# Replacing residues in a nanobody against a YceI-like protein

The target is a lipid/polyisoprenoid-binding YceI-like domain-containing protein from the Telluria group.

Target sequence: MVAGDSLVAITVRRGGPLARMGHDHVVATRQLEGFVDLDQGRTELRFRLDQLTVDEAALRKEAGLDTQPSLDAIDGTRRNMFSKVLQAQAHPWVLVRAAFEAGTKDRLRAEITLHGVTREYKVPLHLREEGATVLASGTFTVRQTDFGITPFAVFGGALAVKDELELRFAISARR

Starting nanobody, numbered sequentially along the chain: QVQLQESGGGLVQAGGSLRLSCAASGNTEVIRDIGWYRQAPGKEREFVAAITDFFGLTYADSVKGRFTISRDNAKNTVYLQMNSLKPEDTAVYYCASASGRYWGQGTQVTVSS

This is the structural model for those sequences.
Amino acid sequence: MVAGDSLVAITVRRGGPLARMGHDHVVATRQLEGFVDLDQGRTELRFRLDQLTVDEAALRKEAGLDTQPSLDAIDGTRRNMFSKVLQAQAHPWVLVRAAFEAGTKDRLRAEITLHGVTREYKVPLHLREEGATVLASGTFTVRQTDFGITPFAVFGGALAVKDELELRFAISARR
Amino acid sequence: QVQLQESGGGLVQAGGSLRLSCAASGNTEVIRDIGWYRQAPGKEREFVAAITDFFGLTYADSVKGRFTISRDNAKNTVYLQMNSLKPEDTAVYYCASASGRYWGQGTQVTVSS
């Protein structure tokens, strides 16, 4: 029911005293599994962490990131992210269960499970229906520490990832 | 069982160039995130430059534009190319892992006026 042209993109920003140089990053997936139940106004989605792409040029441009990491650096970033930060062998799935808040179709109450931890967010969205197709889009912020994830840091924190992740979604589903 | 070994230090006149090497043995993944530091007599150790996969290249303001850090994955070695050297660059230079757990023994750089 979720269509293959759906996208989740996450902007990861750098911080710390030395962050004047270096890169921010975008990670993304189009490999979403799940369903949207329009009658009950709820959805269940999941995606695998090992299917996230790192630093697609088009997504970086859309996010306003003006640098392009090398292919070697992207490969190293992907391995580091999965093994050291997300512990993807132990927690390979991100799970999302969401429903409209009472009395509106402009906001979701979303339960996200990441790193074995479930947290709830109020997520604004724009919903558009075209025949049998539903398009839902929006942006929101999550904190890595909400999920027990320590943001990646090196050199005693002089270079670190900001706790806040900027998520953007564009979900297409058919009934 | 990681060992880091610096080389390439020496005596050079102001305006000259040196290239330092930081060779790793044991766990080869350590060279992907390496920092260079320096310490002059009577002063605290200060950050010089770093190369990381995630954050890219970083330089202290005092060396930006004059120093270039690079990595050769096949040789498990990180390089610090130091150009336009000044007497205030005189120090013992150390390479270290991003965690701060592994440090080399240092190589002396002396810049004469």
């Amino acid at each position: 029911m979720v269509a293959g042209d759906s996208l989740v993109a996450i902007t990861v920003r750098r911080g710390g005293p030395l962050a004047r140089m270096g890169h921010d990053h975008v990670v993304a997936t189009r490999q979403l599994e799940g369903f949207v139940d329009l009658d009950q106004g709820r959805t269940e989605l999941r995606f695998r962490l090992d299917q996230l792409t790192v630093d697609e040029a088009a997504l970086r441009k859309e996010a306003g990131l003006d640098t392009q990491p090398s292919l070697d650096a992207i490969d190293g970033t992907r391995r580091n992210m999965f093994s050291k930060v997300l512990q993807a062998q132990a927690h390979p799935w991100v799970l999302v269960r969401a429903a409209f808040e009472a009395g509106t179709k402009d906001r979701l109450r979303a339960e996200i499970t990441l790193h074995g931890v479930t947290r709830e967010y109020k997520v604004p969205l724009h919903l558009r229906e075209e025949g049998a197709t539903v398009l839902a889009s929006g942006t929101f912020t999550v904190r890595q520490t909400d999920f027990g994830i320590t943001p990646f840091a090196v050199f005693g924190g002089a270079l670190a990832v900001k706790d806040e992740l900027e998520l953007r979604f564009a979900i297409s589903a058919r009934r | 069982q990681v060992q880091l070994q610096e080389s390439g230090g020496g005596l050079v006149q102001a305006g000259g160039s040196l290239r330092l090497s930081c060779a790793a043995s044991g766990n080869t993944e350590v060279i992907r995130d390496i920092g260079w530091y320096r310490q002059a007599p009577g002063k605290e150790r200060e950050f010089v430059a770093a190369i990381t996969d995630f954050f890219g290249l970083t330089y202290a303001d005092s060396v930006k534009g004059r120093f270039t850090i690079s990595r050769d994955n096949a040789k498990n070695t990180v390089y610090l190319q130091m150009n336009s050297l000044k007497p205030e660059d005189t120090a013992v230079y150390y390479c270290a892992s991003a965690s701060g757990r592994y440090w080399g023994q240092g190589t002396q750089v002396t810049v004469s006026s």

All the structures and binding effects described here are computed, and none has been measured.

Mutant 1. Basically, F55V pushes predicted binding sharply downward. In the nanobody's CDR2 loop, Phe55 nestles among the target's Arg14, Phe152, Val154, Leu159, Ala160 and Val161, and makes a main-chain hydrogen bond with target His23. With valine, no reliable binding arrangement emerges. The short side chain probably cannot fill this largely hydrophobic pocket, and the starting design remains the running best.

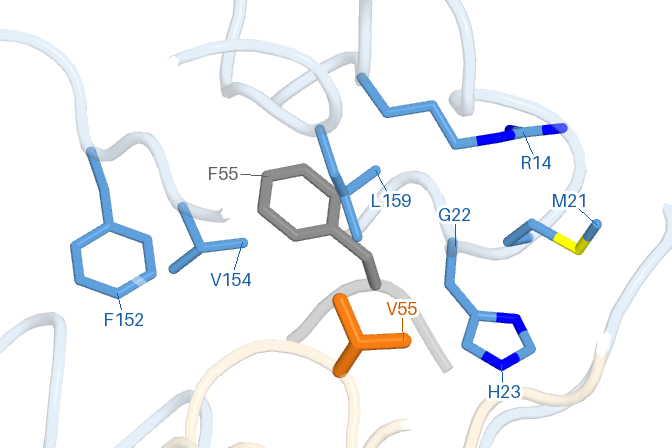
F55V near target Arg14, His23, Phe152 and Leu159, with the old side chain gray, the new one orange and target residues blue. In every panel, a dashed line is a polar contact in that particular model; the text follows the consensus of the predictions, so the two can differ.

Mutant 2. The predicted affinity of the A96T variant, set against the running best, comes out ahead. Ala96 in CDR3 only grazes the target's Phe155, whereas the larger threonine rests against it. Nanobody Ala98 loses its own packing on that residue, but the trade appears worthwhile. A96T is carried forward.

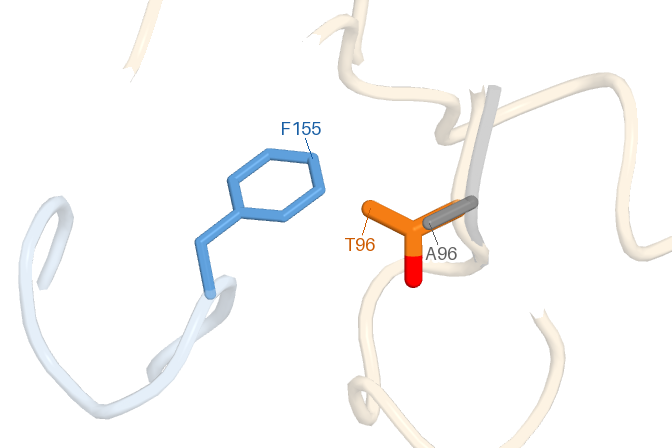
A96T beside target Phe155.

Mutant 3. As a variant of the running best, D53G is predicted to be a far weaker binder. Asp53 in CDR2 lies against Ala73 and Gly76 on a target helix, and its backbone hydrogen-bonds to target Thr77. Glycine removes a negative charge near the target's acidic Asp72, yet the complex can no longer be modelled with confidence. Lost packing and a floppier loop may outweigh any electrostatic relief.

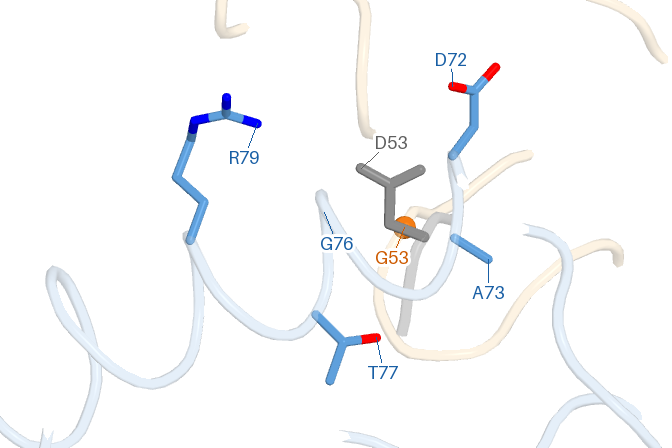
D53G with target Asp72, Ala73, Gly76 and Thr77.

Mutant 4. With R32K in place, computed binding falls steeply. Arg32 in CDR1 holds the target's Asp72 through both a salt bridge and a hydrogen bond to its backbone, despite sitting near the positive target Arg79. Lysine keeps the charge but gives no dependable bound structure. This suggests that the reach and shape of arginine's guanidinium group matter.

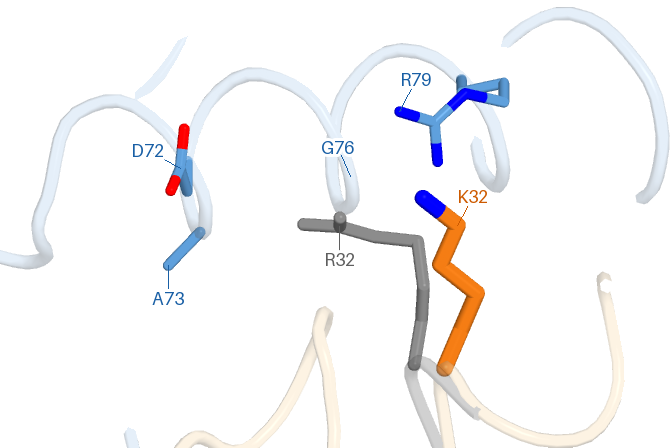
R32K with target Asp72 and Arg79.

Mutant 5. For binding to the target, G100L is computed to be favorable. Gly100 in CDR3 has no lasting contact, while leucine reaches the target's Phe155, and nanobody Thr96 gives up its packing there. A hydrophobic side chain suits an aromatic ring, and covering it plausibly explains the gain. G100L joins A96T in the running best.

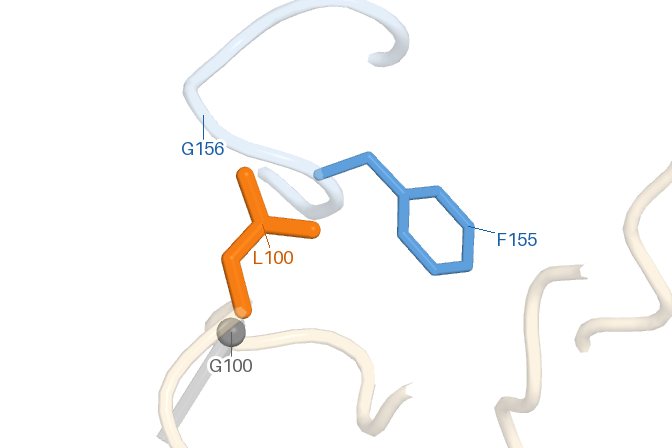
G100L beside target Phe155 and Gly156.

Mutant 6. The L100I variant is expected to bind less strongly. Isoleucine still leans on the target's Phe155, but over in CDR2, Asp53 loses its packing against target Ala73. Branching closer to the backbone may shift how the nanobody sits, although the local contacts do not explain the decline. Leu100 stays.

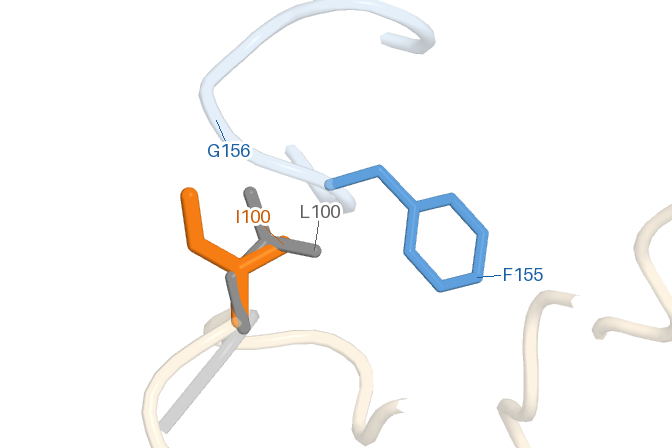
L100I beside target Phe155 and Gly156.

Mutant 7. Basically, F54P pushes modelled binding downward. Phe54 in CDR2 touches the target's His25, Thr77, Phe152 and Val161. Proline preserves the backbone hydrogen bond to His25 but packs only against Phe152, and that smaller footprint is the likely cost. Nanobody Asp53 also draws away from target Asp72 and Ala73. A new salt bridge from nanobody Asp33 to target Lys84, and contact between nanobody Thr58 and target Leu159, do not make up the difference.

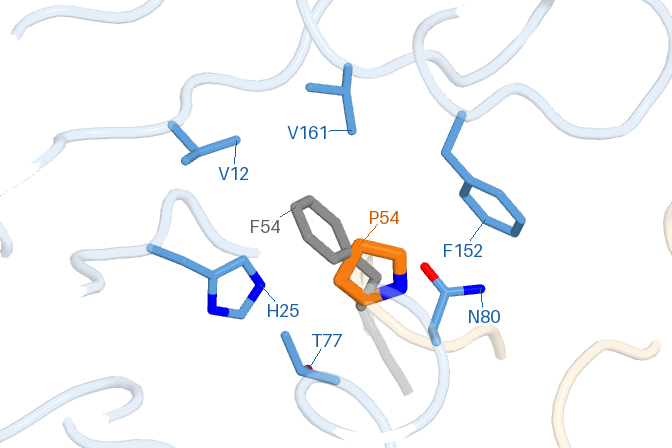
F54P among target His25, Thr77, Phe152 and Val161.

Mutant 8. Set against the running best, the computed affinity of the F55P variant comes out far behind. No convincing complex is found. Proline's small ring is unlikely to span the pocket around the target's Phe152, Val154 and Leu159 as phenylalanine does. It also constrains the backbone and lacks an amide hydrogen, which could disturb the pairing with target His23.

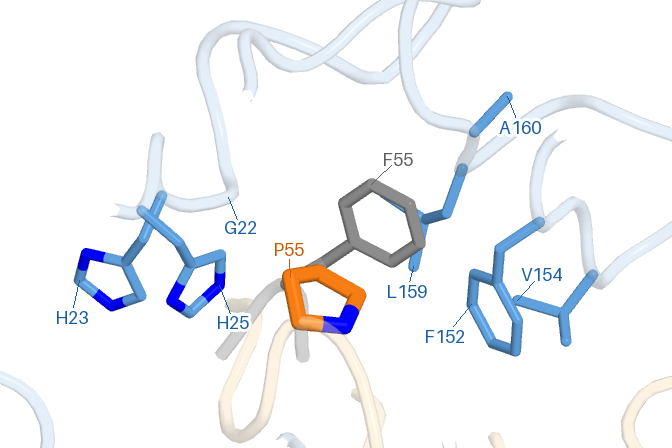
F55P among target His23, Phe152, Val154 and Leu159.

Mutant 9. As a variant of the running best, F55I is a much weaker binder in the predictions. Isoleucine is strongly hydrophobic and larger than valine, but it too leaves the nanobody without a clear placement. Greasiness alone seems insufficient to replace the flat ring that Phe55 presents to the target's Phe152, Leu159 and Val161.

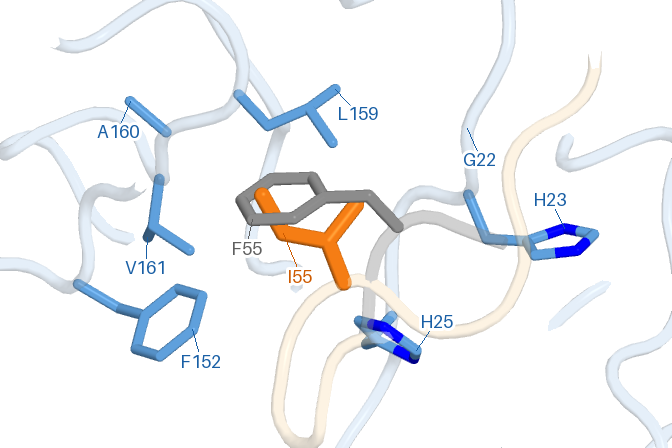
F55I among target His23, Phe152, Leu159 and Val161.

Mutant 10. With R32E in place, predicted binding falls. Glutamate gives up both of arginine's bonds to target Asp72 and merely brushes target Lys84. Framework Arg71 loses its salt bridge to Asp72 too, and nanobody Asp53 parts from target Asp72 and Ala73. Nanobody Phe54 gains contact with target Val12 and Met81, and nanobody Ala98 with target Phe155, but the loosened hold on the helix appears to matter more. The contacts do not explain why reversing the charge costs less than lysine does.

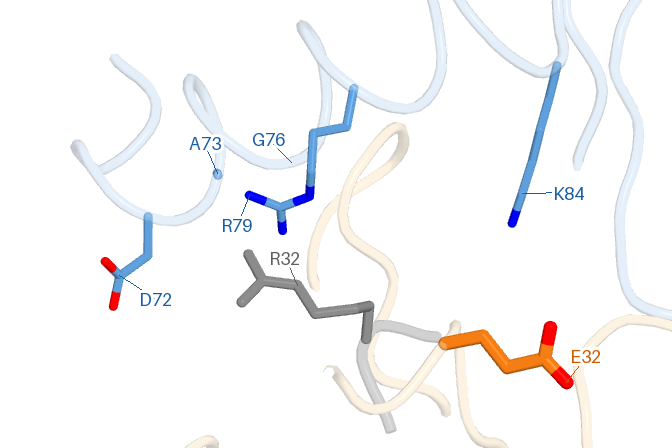
R32E with target Asp72, Arg79 and Lys84.

Mutant 11. Against this target, F55M is predicted to be strongly unfavorable. Methionine is long, flexible and unbranched, yet it yields no trustworthy bound structure either. Together with valine, proline and isoleucine, it points to a pocket between the target's Arg14, Phe152 and Leu159 that prefers the size and shape of an aromatic ring.

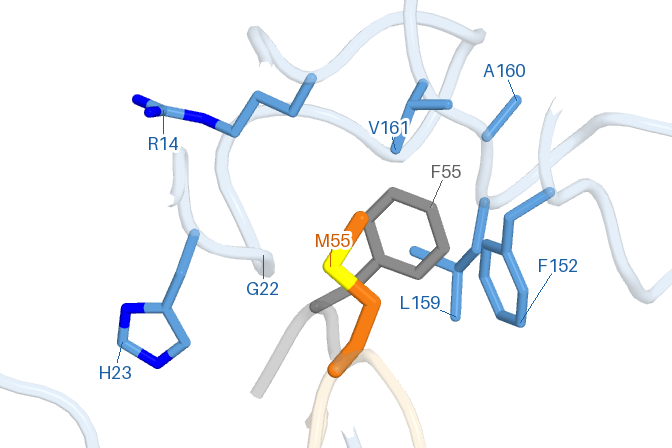
F55M among target Arg14, Phe152, Leu159 and Val161.

Mutant 12. The F54I variant probably binds less strongly, according to the prediction. Isoleucine retains the backbone hydrogen bond to target His25 and the packing against target Thr77 and Phe152, and adds target Asn80. It no longer packs against the target's His25 or Val161, and nanobody Asp53 again slips off target Ala73. Proline shares those losses, which suggests that phenylalanine's reach is what counts.

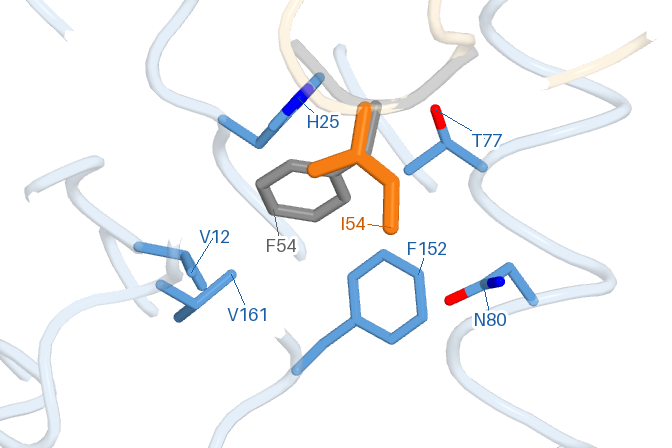
F54I among target His25, Thr77, Asn80, Phe152 and Val161.

Mutant 13. Basically, E29D leaves predicted binding about where it is. Glu29 in CDR1 forms a salt bridge with the target's Arg79 in the starting design, but hardly meets it in the running best. The shorter aspartate makes no consistent contact. There seems to be little to lose here, and Glu29 is kept.

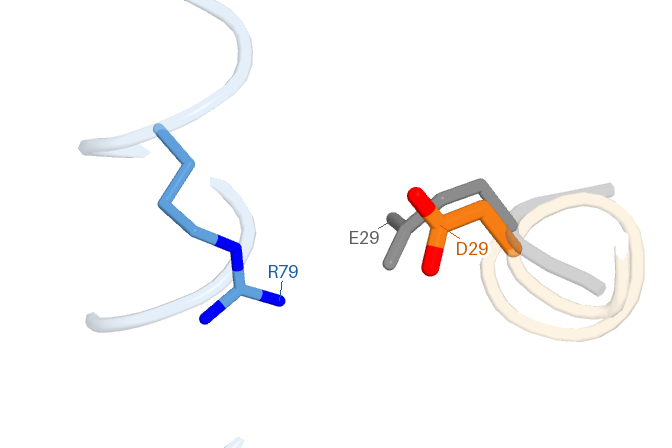
E29D near target Arg79.

Mutant 14. The modelled affinity of the I34S variant comes out roughly even with the running best. Either side chain at this CDR1 position only skims the target's Phe155. Nanobody Tyr37 and Ala98 gain packing on Phe155 while nanobody Thr52 loses it, and Thr58 in CDR2 reaches target Leu159. These shifts may cancel out, and Ile34 stays.

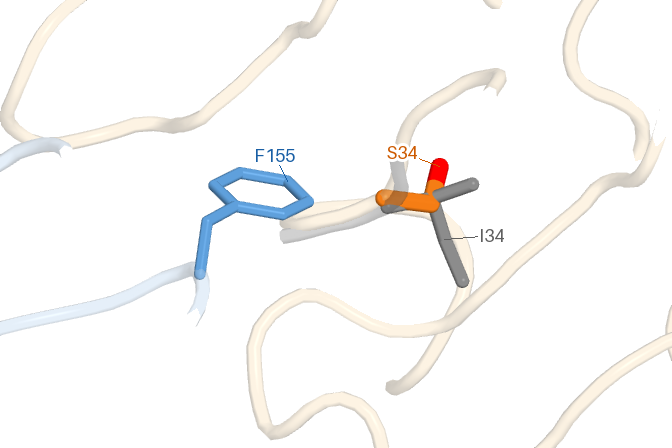
I34S near target Phe155.

Mutant 15. As a variant of the running best, T96M is expected to be a far weaker binder. With Leu100 present in CDR3, Thr96 has only a glancing contact with the target's Phe155. Methionine produces no well-defined complex. Since alanine and threonine are both tolerated, the longer side chain may simply lack room.

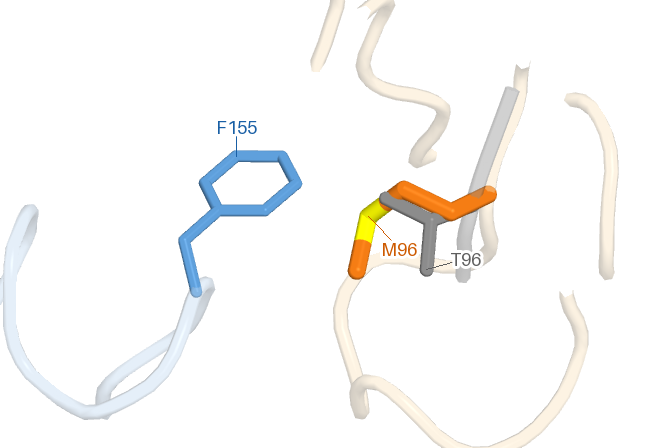
T96M beside target Phe155.

Mutant 16. With I31G in place, predicted binding rises. Neither isoleucine nor glycine at this CDR1 position makes sustained contact with the target, so the effect looks indirect. Nanobody Thr58 gains packing against target Leu159, and nanobody Ala98 against target Phe155. Glycine may let the loop settle more comfortably, but the same contacts appear with I34S without a gain, so they are an incomplete explanation. I31G is carried forward.

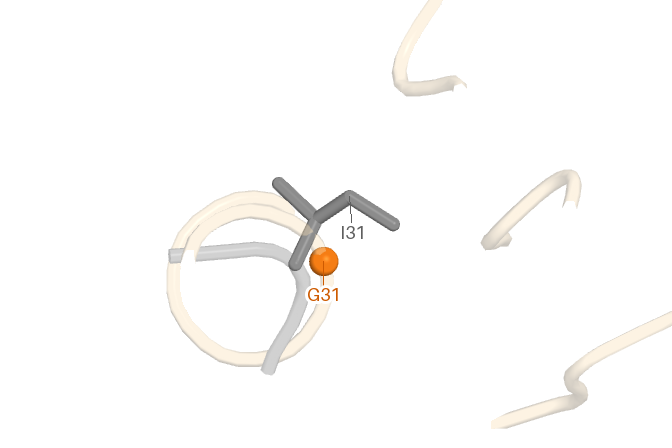
I31G, with no target residue close enough to be drawn.

The overall best design combines I31G, A96T and G100L. It is predicted to bind far better than the starting nanobody, with moderate confidence in the modelled interface.

Final sequence: QVQLQESGGGLVQAGGSLRLSCAASGNTEVGRDIGWYRQAPGKEREFVAAITDFFGLTYADSVKGRFTISRDNAKNTVYLQMNSLKPEDTAVYYCTSASLRYWGQGTQVTVSS

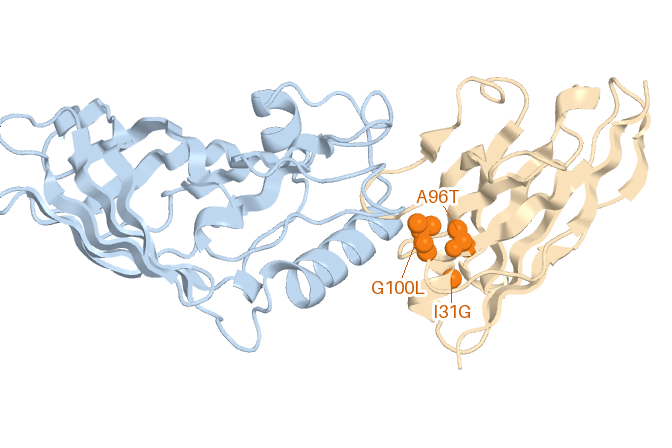
The whole final complex, with the target pale blue, the nanobody pale orange and the side chains that differ from the start as orange spheres.

The predictions favor a binder anchored by CDR2. Phenylalanine is preferred at position 55, in the pocket lined by the target's Phe152, Val154, Leu159 and Val161, and at position 54, where it reaches target His25 and Val161. Along the target helix, they favor the nanobody's Asp53 against Ala73 and Gly76, and its Arg32 bonded to Asp72.

Around the target's Phe155, the predictions favor leucine at nanobody position 100 and a compact threonine at 96, supported by glycine at 31 away from the contact surface. Positions 29 and 34 tolerate the replacements tried. The changes to avoid are aliphatic side chains or proline at 54 and 55, glycine at 53, lysine or glutamate at 32, methionine at 96 and isoleucine at 100.